The surface this binder covers is crowded with arginines, which surround a small patch of threonine, valine and alanine side chains. It belongs to a YlxR domain-containing protein from Actinomycetes, and the binder is a helical miniprotein of 68 residues.

Target sequence: MAGPTRTCVGCRSRVPASDLLRFVAVGSEGDLRLQPDPSRRLPGRGAHLHPDPACFAQAERRRAFGRALRLTGVADTGLLAEHIRAVSVPRGTTDDGAVSAPSMSSKVGRPR

Starting binder sequence: PSEVFRAYRELFKEGFKKYGSPDLADVYVIKKIDKGEKTDPEFKKKYDLDDDSYLMIMMYLYDEFLGQ

The two are predicted to dock like this:
Amino acid sequence: MAGPTRTCVGCRSRVPASDLLRFVAVGSEGDLRLQPDPSRRLPGRGAHLHPDPACFAQAERRRAFGRALRLTGVADTGLLAEHIRAVSVPRGTTDDGAVSAPSMSSKVGRPR
Amino acid sequence: PSEVFRAYRELFKEGFKKYGSPDLADVYVIKKIDKGEKTDPEFKKKYDLDDDSYLMIMMYLYDEFLGQ
Repeated sequence: MAGPTRTCVGCRSRVPASDLLRFVAVGSEGDLRLQPDPSRRLPGRGAHLHPDPACFAQAERRRAFGRALRLTGVADTGLLAEHIRAVSVPRGTTDDGAVSAPSMSSKVGRPR
Repeated sequence: PSEVFRAYRELFKEGFKKYGSPDLADVYVIKKIDKGEKTDPEFKKKYDLDDDSYLMIMMYLYDEFLGQ
């Protein structure tokens, strides 16, 4: 049978939970933060998001993180944003239309 | 719409009327349910939702009151 489905808090699509990154609020009032939970092992109320900068931005714009986790205070989103950035494929796809080789990786910071 | 949905909508509308903001109405609903659960044990049964259903309902109500 199909596994559980969950709603991405960013794009609001209902998809298999395995497609989404789970996260939880950790800390205490005044020092709350969103902790990524890729292994789905952290206790507490969780919410789900595509590990995708676009979905993160949508959720942030709509204040969806507190809504999903039923928070009354503000939580720091930095750890969640950093995790998504780290697991997203770098945007440096090598402009596949071009034949040219050099990746924009280590030399990218210095376009002439 | 279910009876639970209508109950949530009434709470959200109440918070929006009081504060004029769907973001503050969100918080109002959360606090109202939490306070009601502490003062009336049957309150939790009336408003009990799984987290995904809660998210869907609250996102729908947020959008409805955002003003299109």

At the start, the binder's second helix lies against target R63, R67, R70 and T72. Its fourth helix crosses the patch formed by target T7, V9, A64 and A68 and sets aspartates against the neighbouring arginines. Every structure here, and every verdict on whether binding rises, falls or holds, comes from computation rather than measurement.

Q: Binder K31 rests against target T72, while binder L66 makes no lasting contact with the target. What happens with K31S and L66W together?

A: The modelled interface deteriorates, and the starting design remains the running best. W66 reaches target R62, but S31 only grazes T72. The lost contact may outweigh the new one, though this step cannot separate the two replacements.

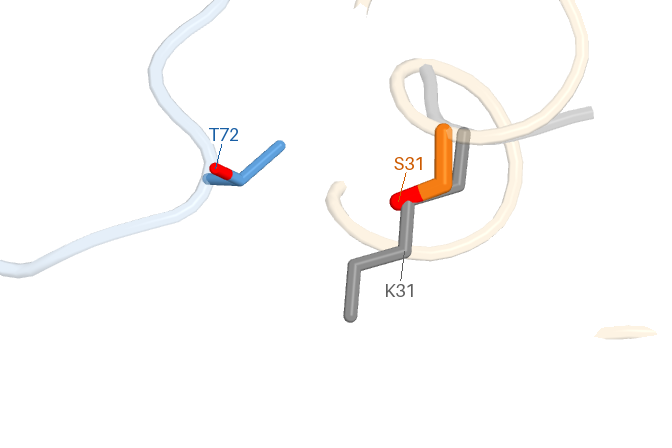
K31S beside target T72, with the old side chain gray, the new one orange and the target's residues blue. In every panel, a dashed line is a polar contact in that particular model; a bond that most other predictions lack is treated as absent in the text.

Q: Binder V27 touches target T72, and binder L55 sits on target T7, V9 and A68. How do V27I and L55F fare?

A: The pair is predicted to strengthen binding and is carried forward in the running best. I27 adds target R63, F55 extends to target A64 and R67, and binder D34 gains contacts with target R45 and R70. Larger nonpolar side chains probably fill the space better, although neither replacement can take the credit alone.

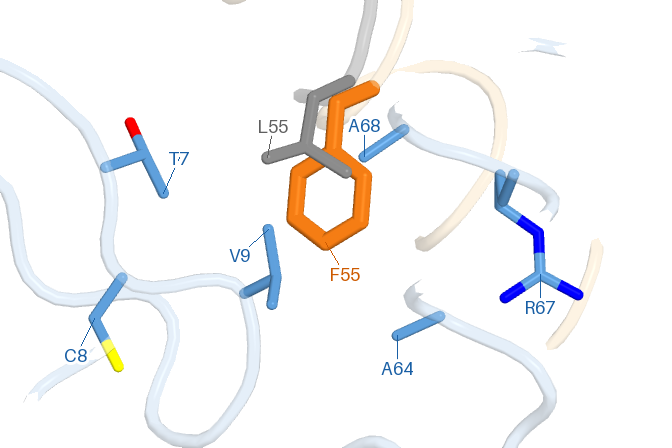
L55F among target T7, C8, V9, A64, R67 and A68.

Q: Binder Y54, on the fourth helix, lies against target R70. What does Y54R do?

A: The predicted effect is strongly negative. R54 still touches R70, but brings a positive charge close to both it and target R45, while binder D34 loses its salt bridge to R45. Repulsion probably compounds the loss of the ring.

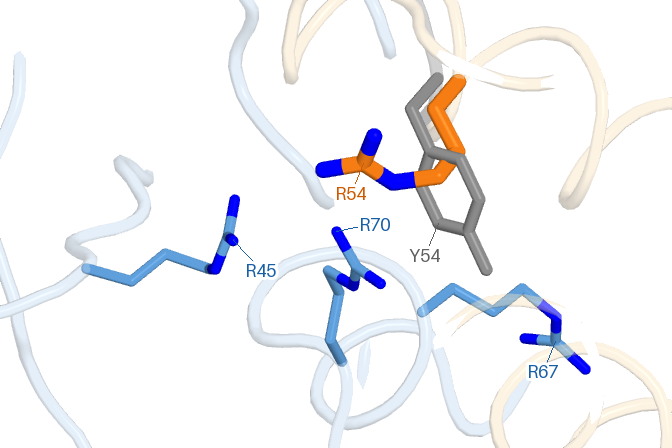
Y54R with target R45, R67 and R70.

Q: Suppose the same tyrosine beside target R70 gives way to an uncharged residue, in Y54I?

A: This is predicted to weaken binding, though less severely, and Y54 stays. I54 hardly reaches R70, and the bridge from binder D34 to target R45 again disappears. Both results suggest that a flat aromatic ring suits this arginine.

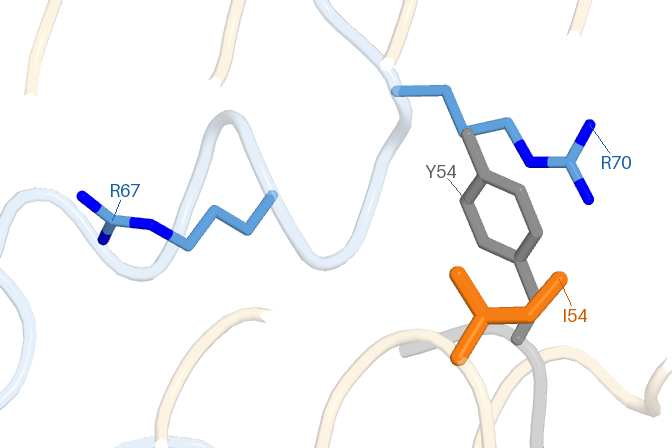
Y54I near target R67 and R70.

Q: Binder I30 contacts target R70 and T72, and binder F55 covers the central patch. What follows from I30N with F55Y?

A: The modelled interface deteriorates sharply. N30 hydrogen-bonds to the target backbone at R70, and Y55 does so at V9, but they let go of target T72 and R67 respectively, and binder D34 loses its salt bridges. The new bonds may not repay the cost of stripping water from polar groups; either replacement could be responsible.

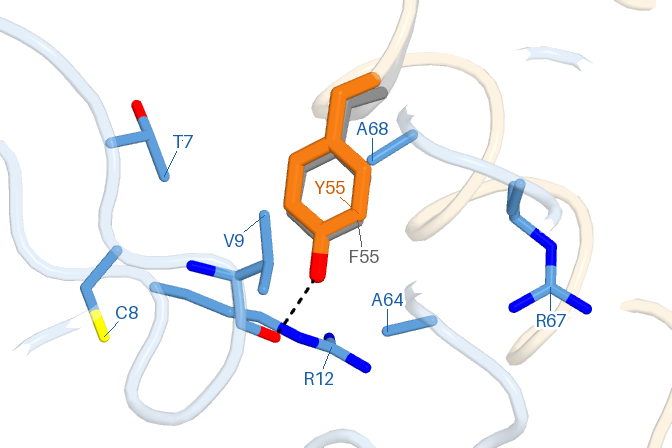
F55Y amid target T7, V9, R12, A64, R67 and A68.

Q: Binder Y62 leans on target R62 and R67. What comes of a bigger ring, Y62W?

A: It is predicted to be very damaging. W62 keeps those neighbours and adds target R63, yet on the other helix binder D34 loses its bridges to target R45 and R70. Perhaps the extra bulk shifts how the whole binder sits.

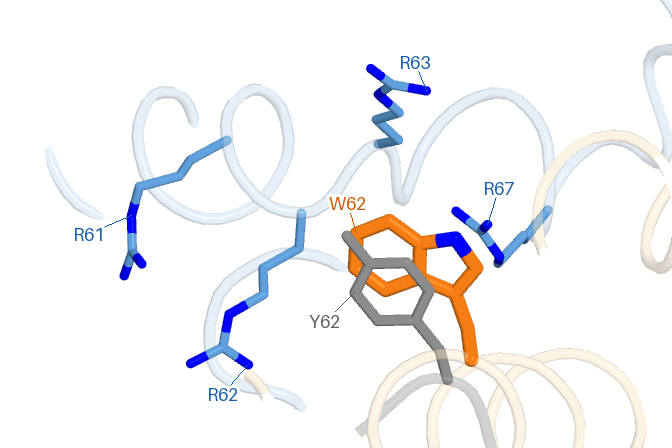
Y62W alongside target R61, R62, R63 and R67.

Q: Binder K31 touches target T72, and binder D63 forms salt bridges with target R12 and R62. What about K31V plus D63M?

A: Together they are predicted to destabilize the complex greatly. No reliable bound arrangement emerges, so new contacts cannot be read. Removing an acid held between arginines is a plausible cause, but K31V may contribute.

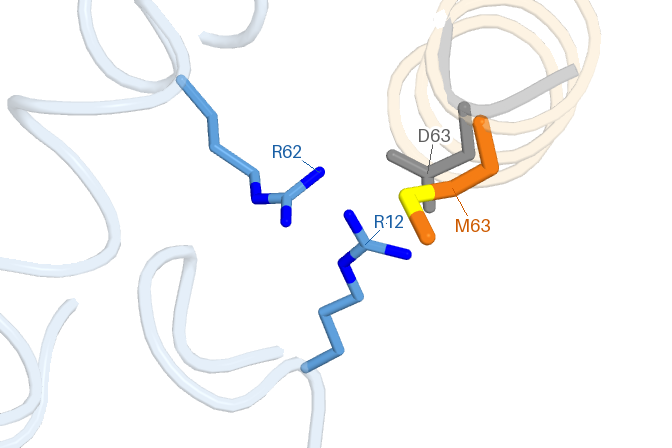
D63M, laid onto the earlier design's pose, with target R12 and R62.

Q: Binder D34, on the second helix, pairs its charge with target R45 and R70. How does D34Y turn out?

A: Predicted binding is much weaker, and the binder's placement becomes uncertain. Tyrosine is both neutral and bulky, so lost charge pairing, crowding or both may be at work.

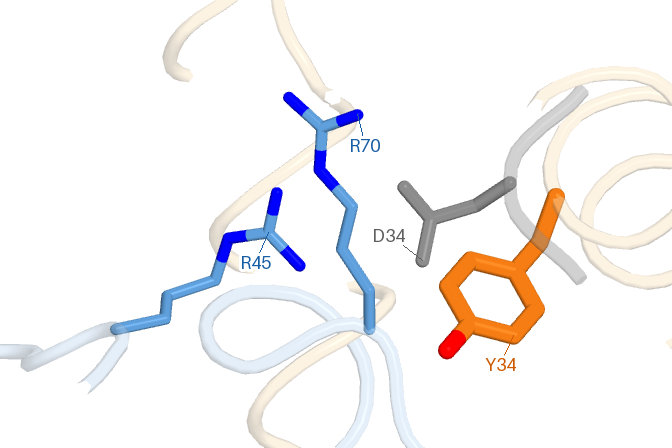
D34Y, superimposed on the earlier design's pose, with target R45 and R70.

Q: Binder F55 spans target T7, V9, A64, R67 and A68. What if F55G removes its side chain?

A: The modelled interface deteriorates badly. G55 merely brushes A68, and binder M59 trades target R67 for V9. The patch is probably left poorly covered, and glycine may also loosen the helix.

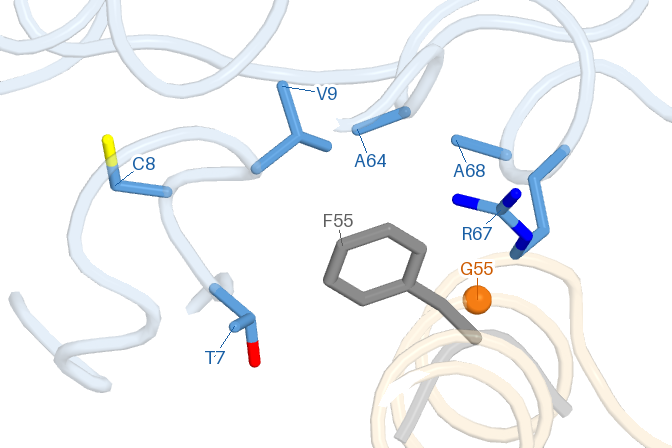
F55G opposite target T7, C8, V9, A64, R67 and A68.

Q: One helical turn along, binder M59 lies against target R12 and R67. What is the effect of M59S?

A: The replacement is predicted to be advantageous, and it joins V27I and L55F in the running best. S59 makes only faint contact with those arginines, and binder D52 loses a hydrogen bond to target T7, so the contacts do not explain the gain. Possibly a small polar residue leaves the arginines more room and more water.

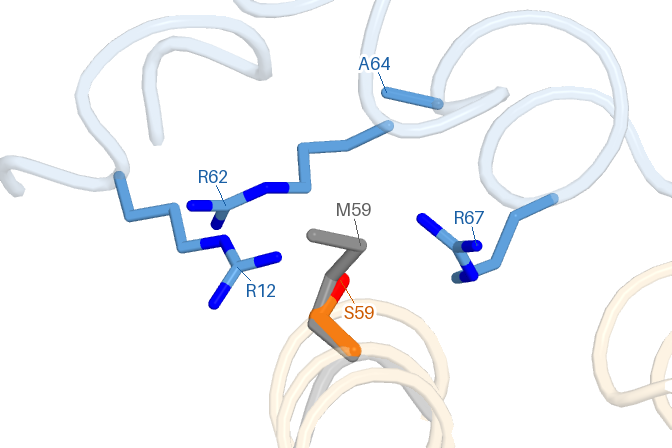
M59S with target R12, R62, A64 and R67.

Q: Binder D26, on the second helix, makes a salt bridge with target R67. What does D26A bring?

A: It is predicted to be tolerated, with no clear gain, so the running best keeps D26. A26 still touches R67, which picks up a hydrogen bond from binder S59 and loses contact with binder F55. The salt bridge appears dispensable.

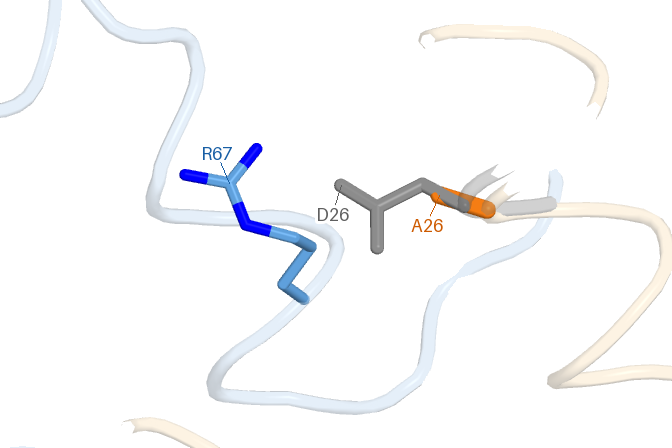
D26A next to target R67.

Q: Binder K35, in a loop, only skims target R70. What if K35Q accompanies D26G, which removes the side chain facing target R67?

A: Predicted binding is about the same, and neither replacement is kept. G26 and Q35 have no persistent target contact, which suggests that the original side chains add little.

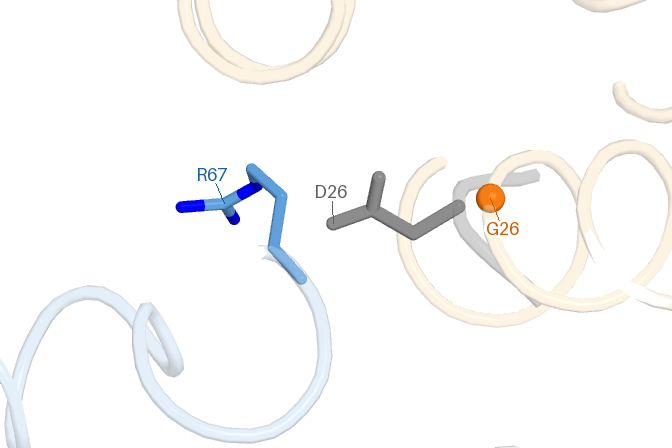
D26G across from target R67.

Q: In the running best, binder D52 forms a salt bridge with target R14. How does the matching amide, D52N, compare?

A: The predicted effect is neutral, and D52 stays. N52 gives up the bridge but touches target R6 and hydrogen-bonds to the side chain and backbone of target T7. One set of polar contacts seems to substitute for another.

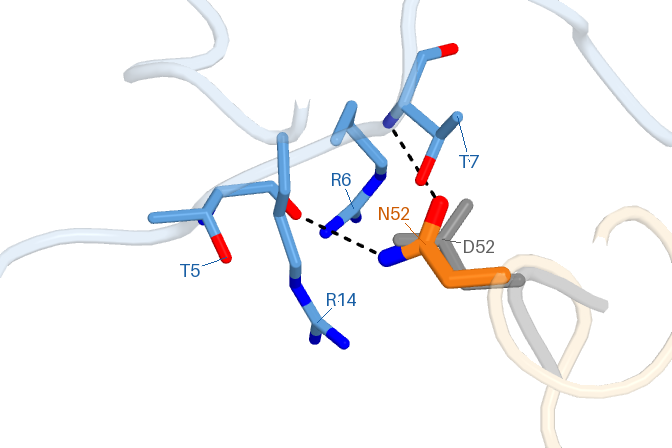
D52N beside target T5, R6, T7 and R14.

Q: Back at the salt bridge between binder D26 and target R67, what does D26S do?

A: The modelled interface holds level, leaving the running best unchanged. S26 touches R67 without pairing charges, further evidence that an acid is optional here.

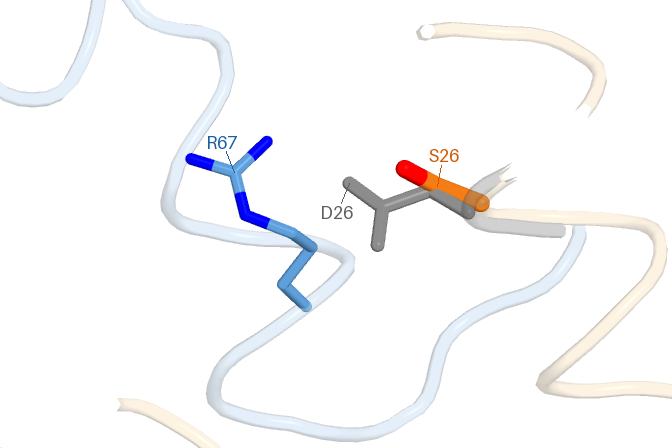
D26S with target R67.

Q: Binder D26 pairs with target R67, and binder K35 is at the fringe of target R70. What happens when D26Q and K35D move the acid to the loop?

A: The pair is predicted to leave binding much as it was, and is not adopted. Q26 hydrogen-bonds to R67, while D35 finds no regular partner. An acid probably needs precise placement to matter, even on so positive a surface.

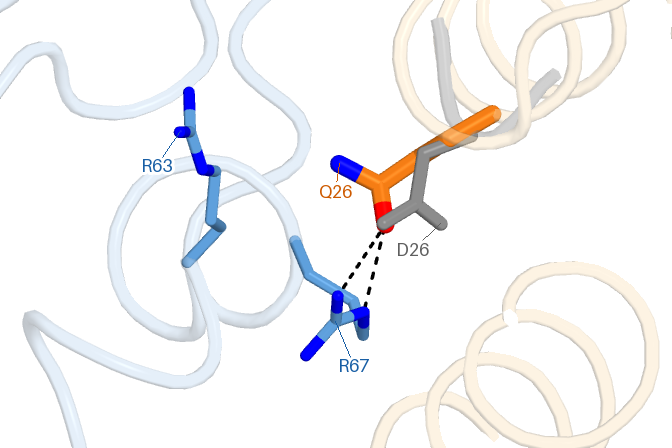
D26Q near target R63 and R67.

Q: Binder I33, on the second helix, has only glancing contact with target R70. What do you expect from I33E?

A: The replacement is predicted to be severely damaging. E33 does form a salt bridge with R70, so the contacts do not account for the result. One possibility is that isoleucine supports the binder's own fold, where a charge would be costly.

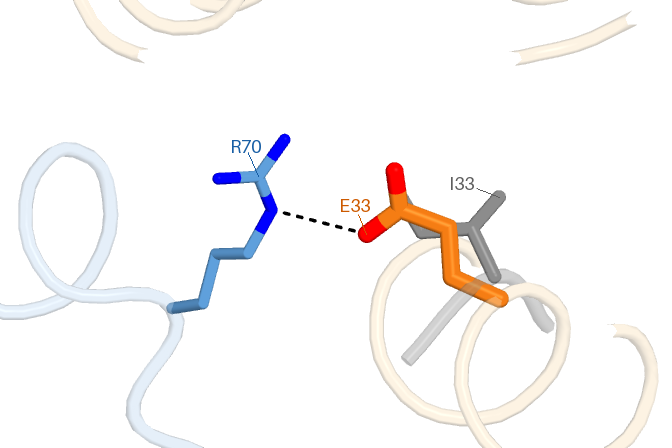
I33E beside target R70.

Q: Binder I27 rests on target T72, and binder D50, in a loop, scarcely meets target R70. What results from I27L with D50E?

A: The combination is predicted to be tolerated but no better, so it is set aside. L27 keeps the T72 contact and E50 stays at the edge of R70, presumably because each preserves the old residue's chemistry.

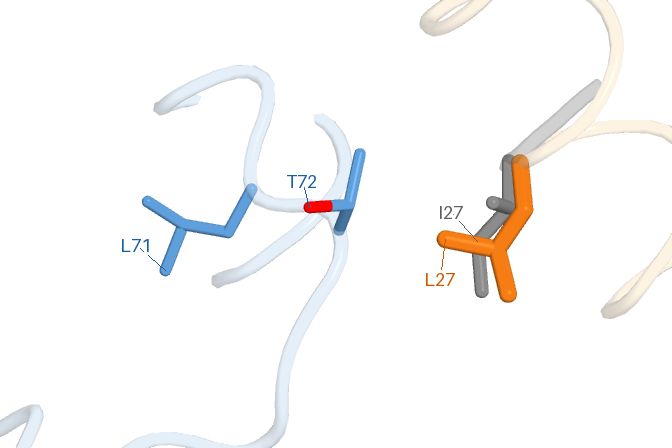
I27L with target L71 and T72.

Q: Binder F55 contacts target R67 as well as the central patch. How does an acid fare there, in F55D?

A: It is predicted to destabilize the complex substantially. D55 makes only marginal contact with target R67 and A68, and binder D23 loses its bridge to target R63. A short, charged side chain is probably unable to cover this largely nonpolar spot.

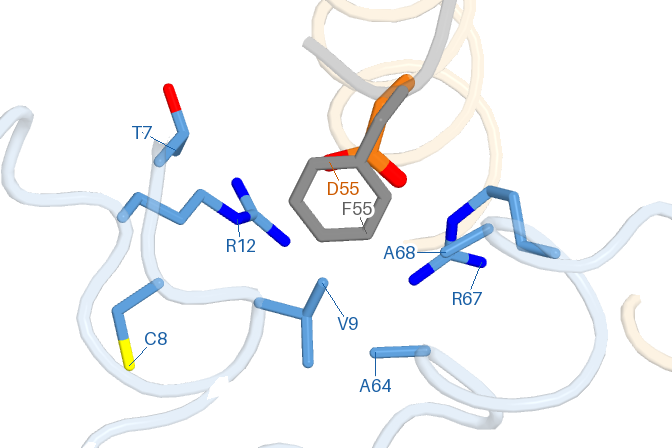
F55D among target T7, V9, R12, A64, R67 and A68.

The best design overall carries V27I, L55F and M59S. Its interface is modelled with confidence, and it is predicted to bind far better than the starting design.

Final binder sequence: PSEVFRAYRELFKEGFKKYGSPDLADIYVIKKIDKGEKTDPEFKKKYDLDDDSYFMIMSYLYDEFLGQ

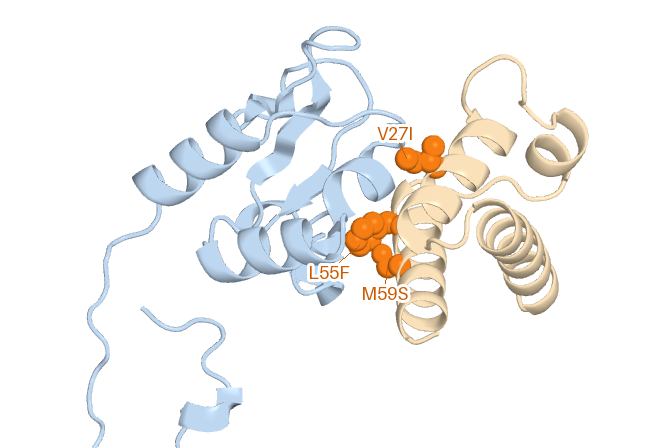
The whole final complex, with the target pale blue, the binder pale orange and the side chains that differ from the start as orange spheres.

What, then, does this target want? The predictions favor a nonpolar centre, with phenylalanine at binder position 55 over target T7, V9, A64 and A68, and aliphatic side chains at binder positions 27 and 30 against target T72. They favor tyrosines at binder positions 54 and 62, lying along the target's arginines, and serine over methionine at binder position 59.

Around that centre, the favored design places acids: binder D34 and D51 toward target R45 and R70, and binder D63 toward target R12 and R62. The evidence is most direct for D34, since D63 changes only as part of a pair and D51 is never varied. Binder position 26 accepts a range of small or polar residues, and position 52 accepts an amide.

The predictions argue against glycine or an acid at binder position 55, against giving up the ring at 54, especially for a positive charge, and against tryptophan at 62, tyrosine at 34 or making 30 and 55 more polar together. They also disfavor glutamate at binder position 33: even among so many arginines, a new salt bridge does not guarantee a better design.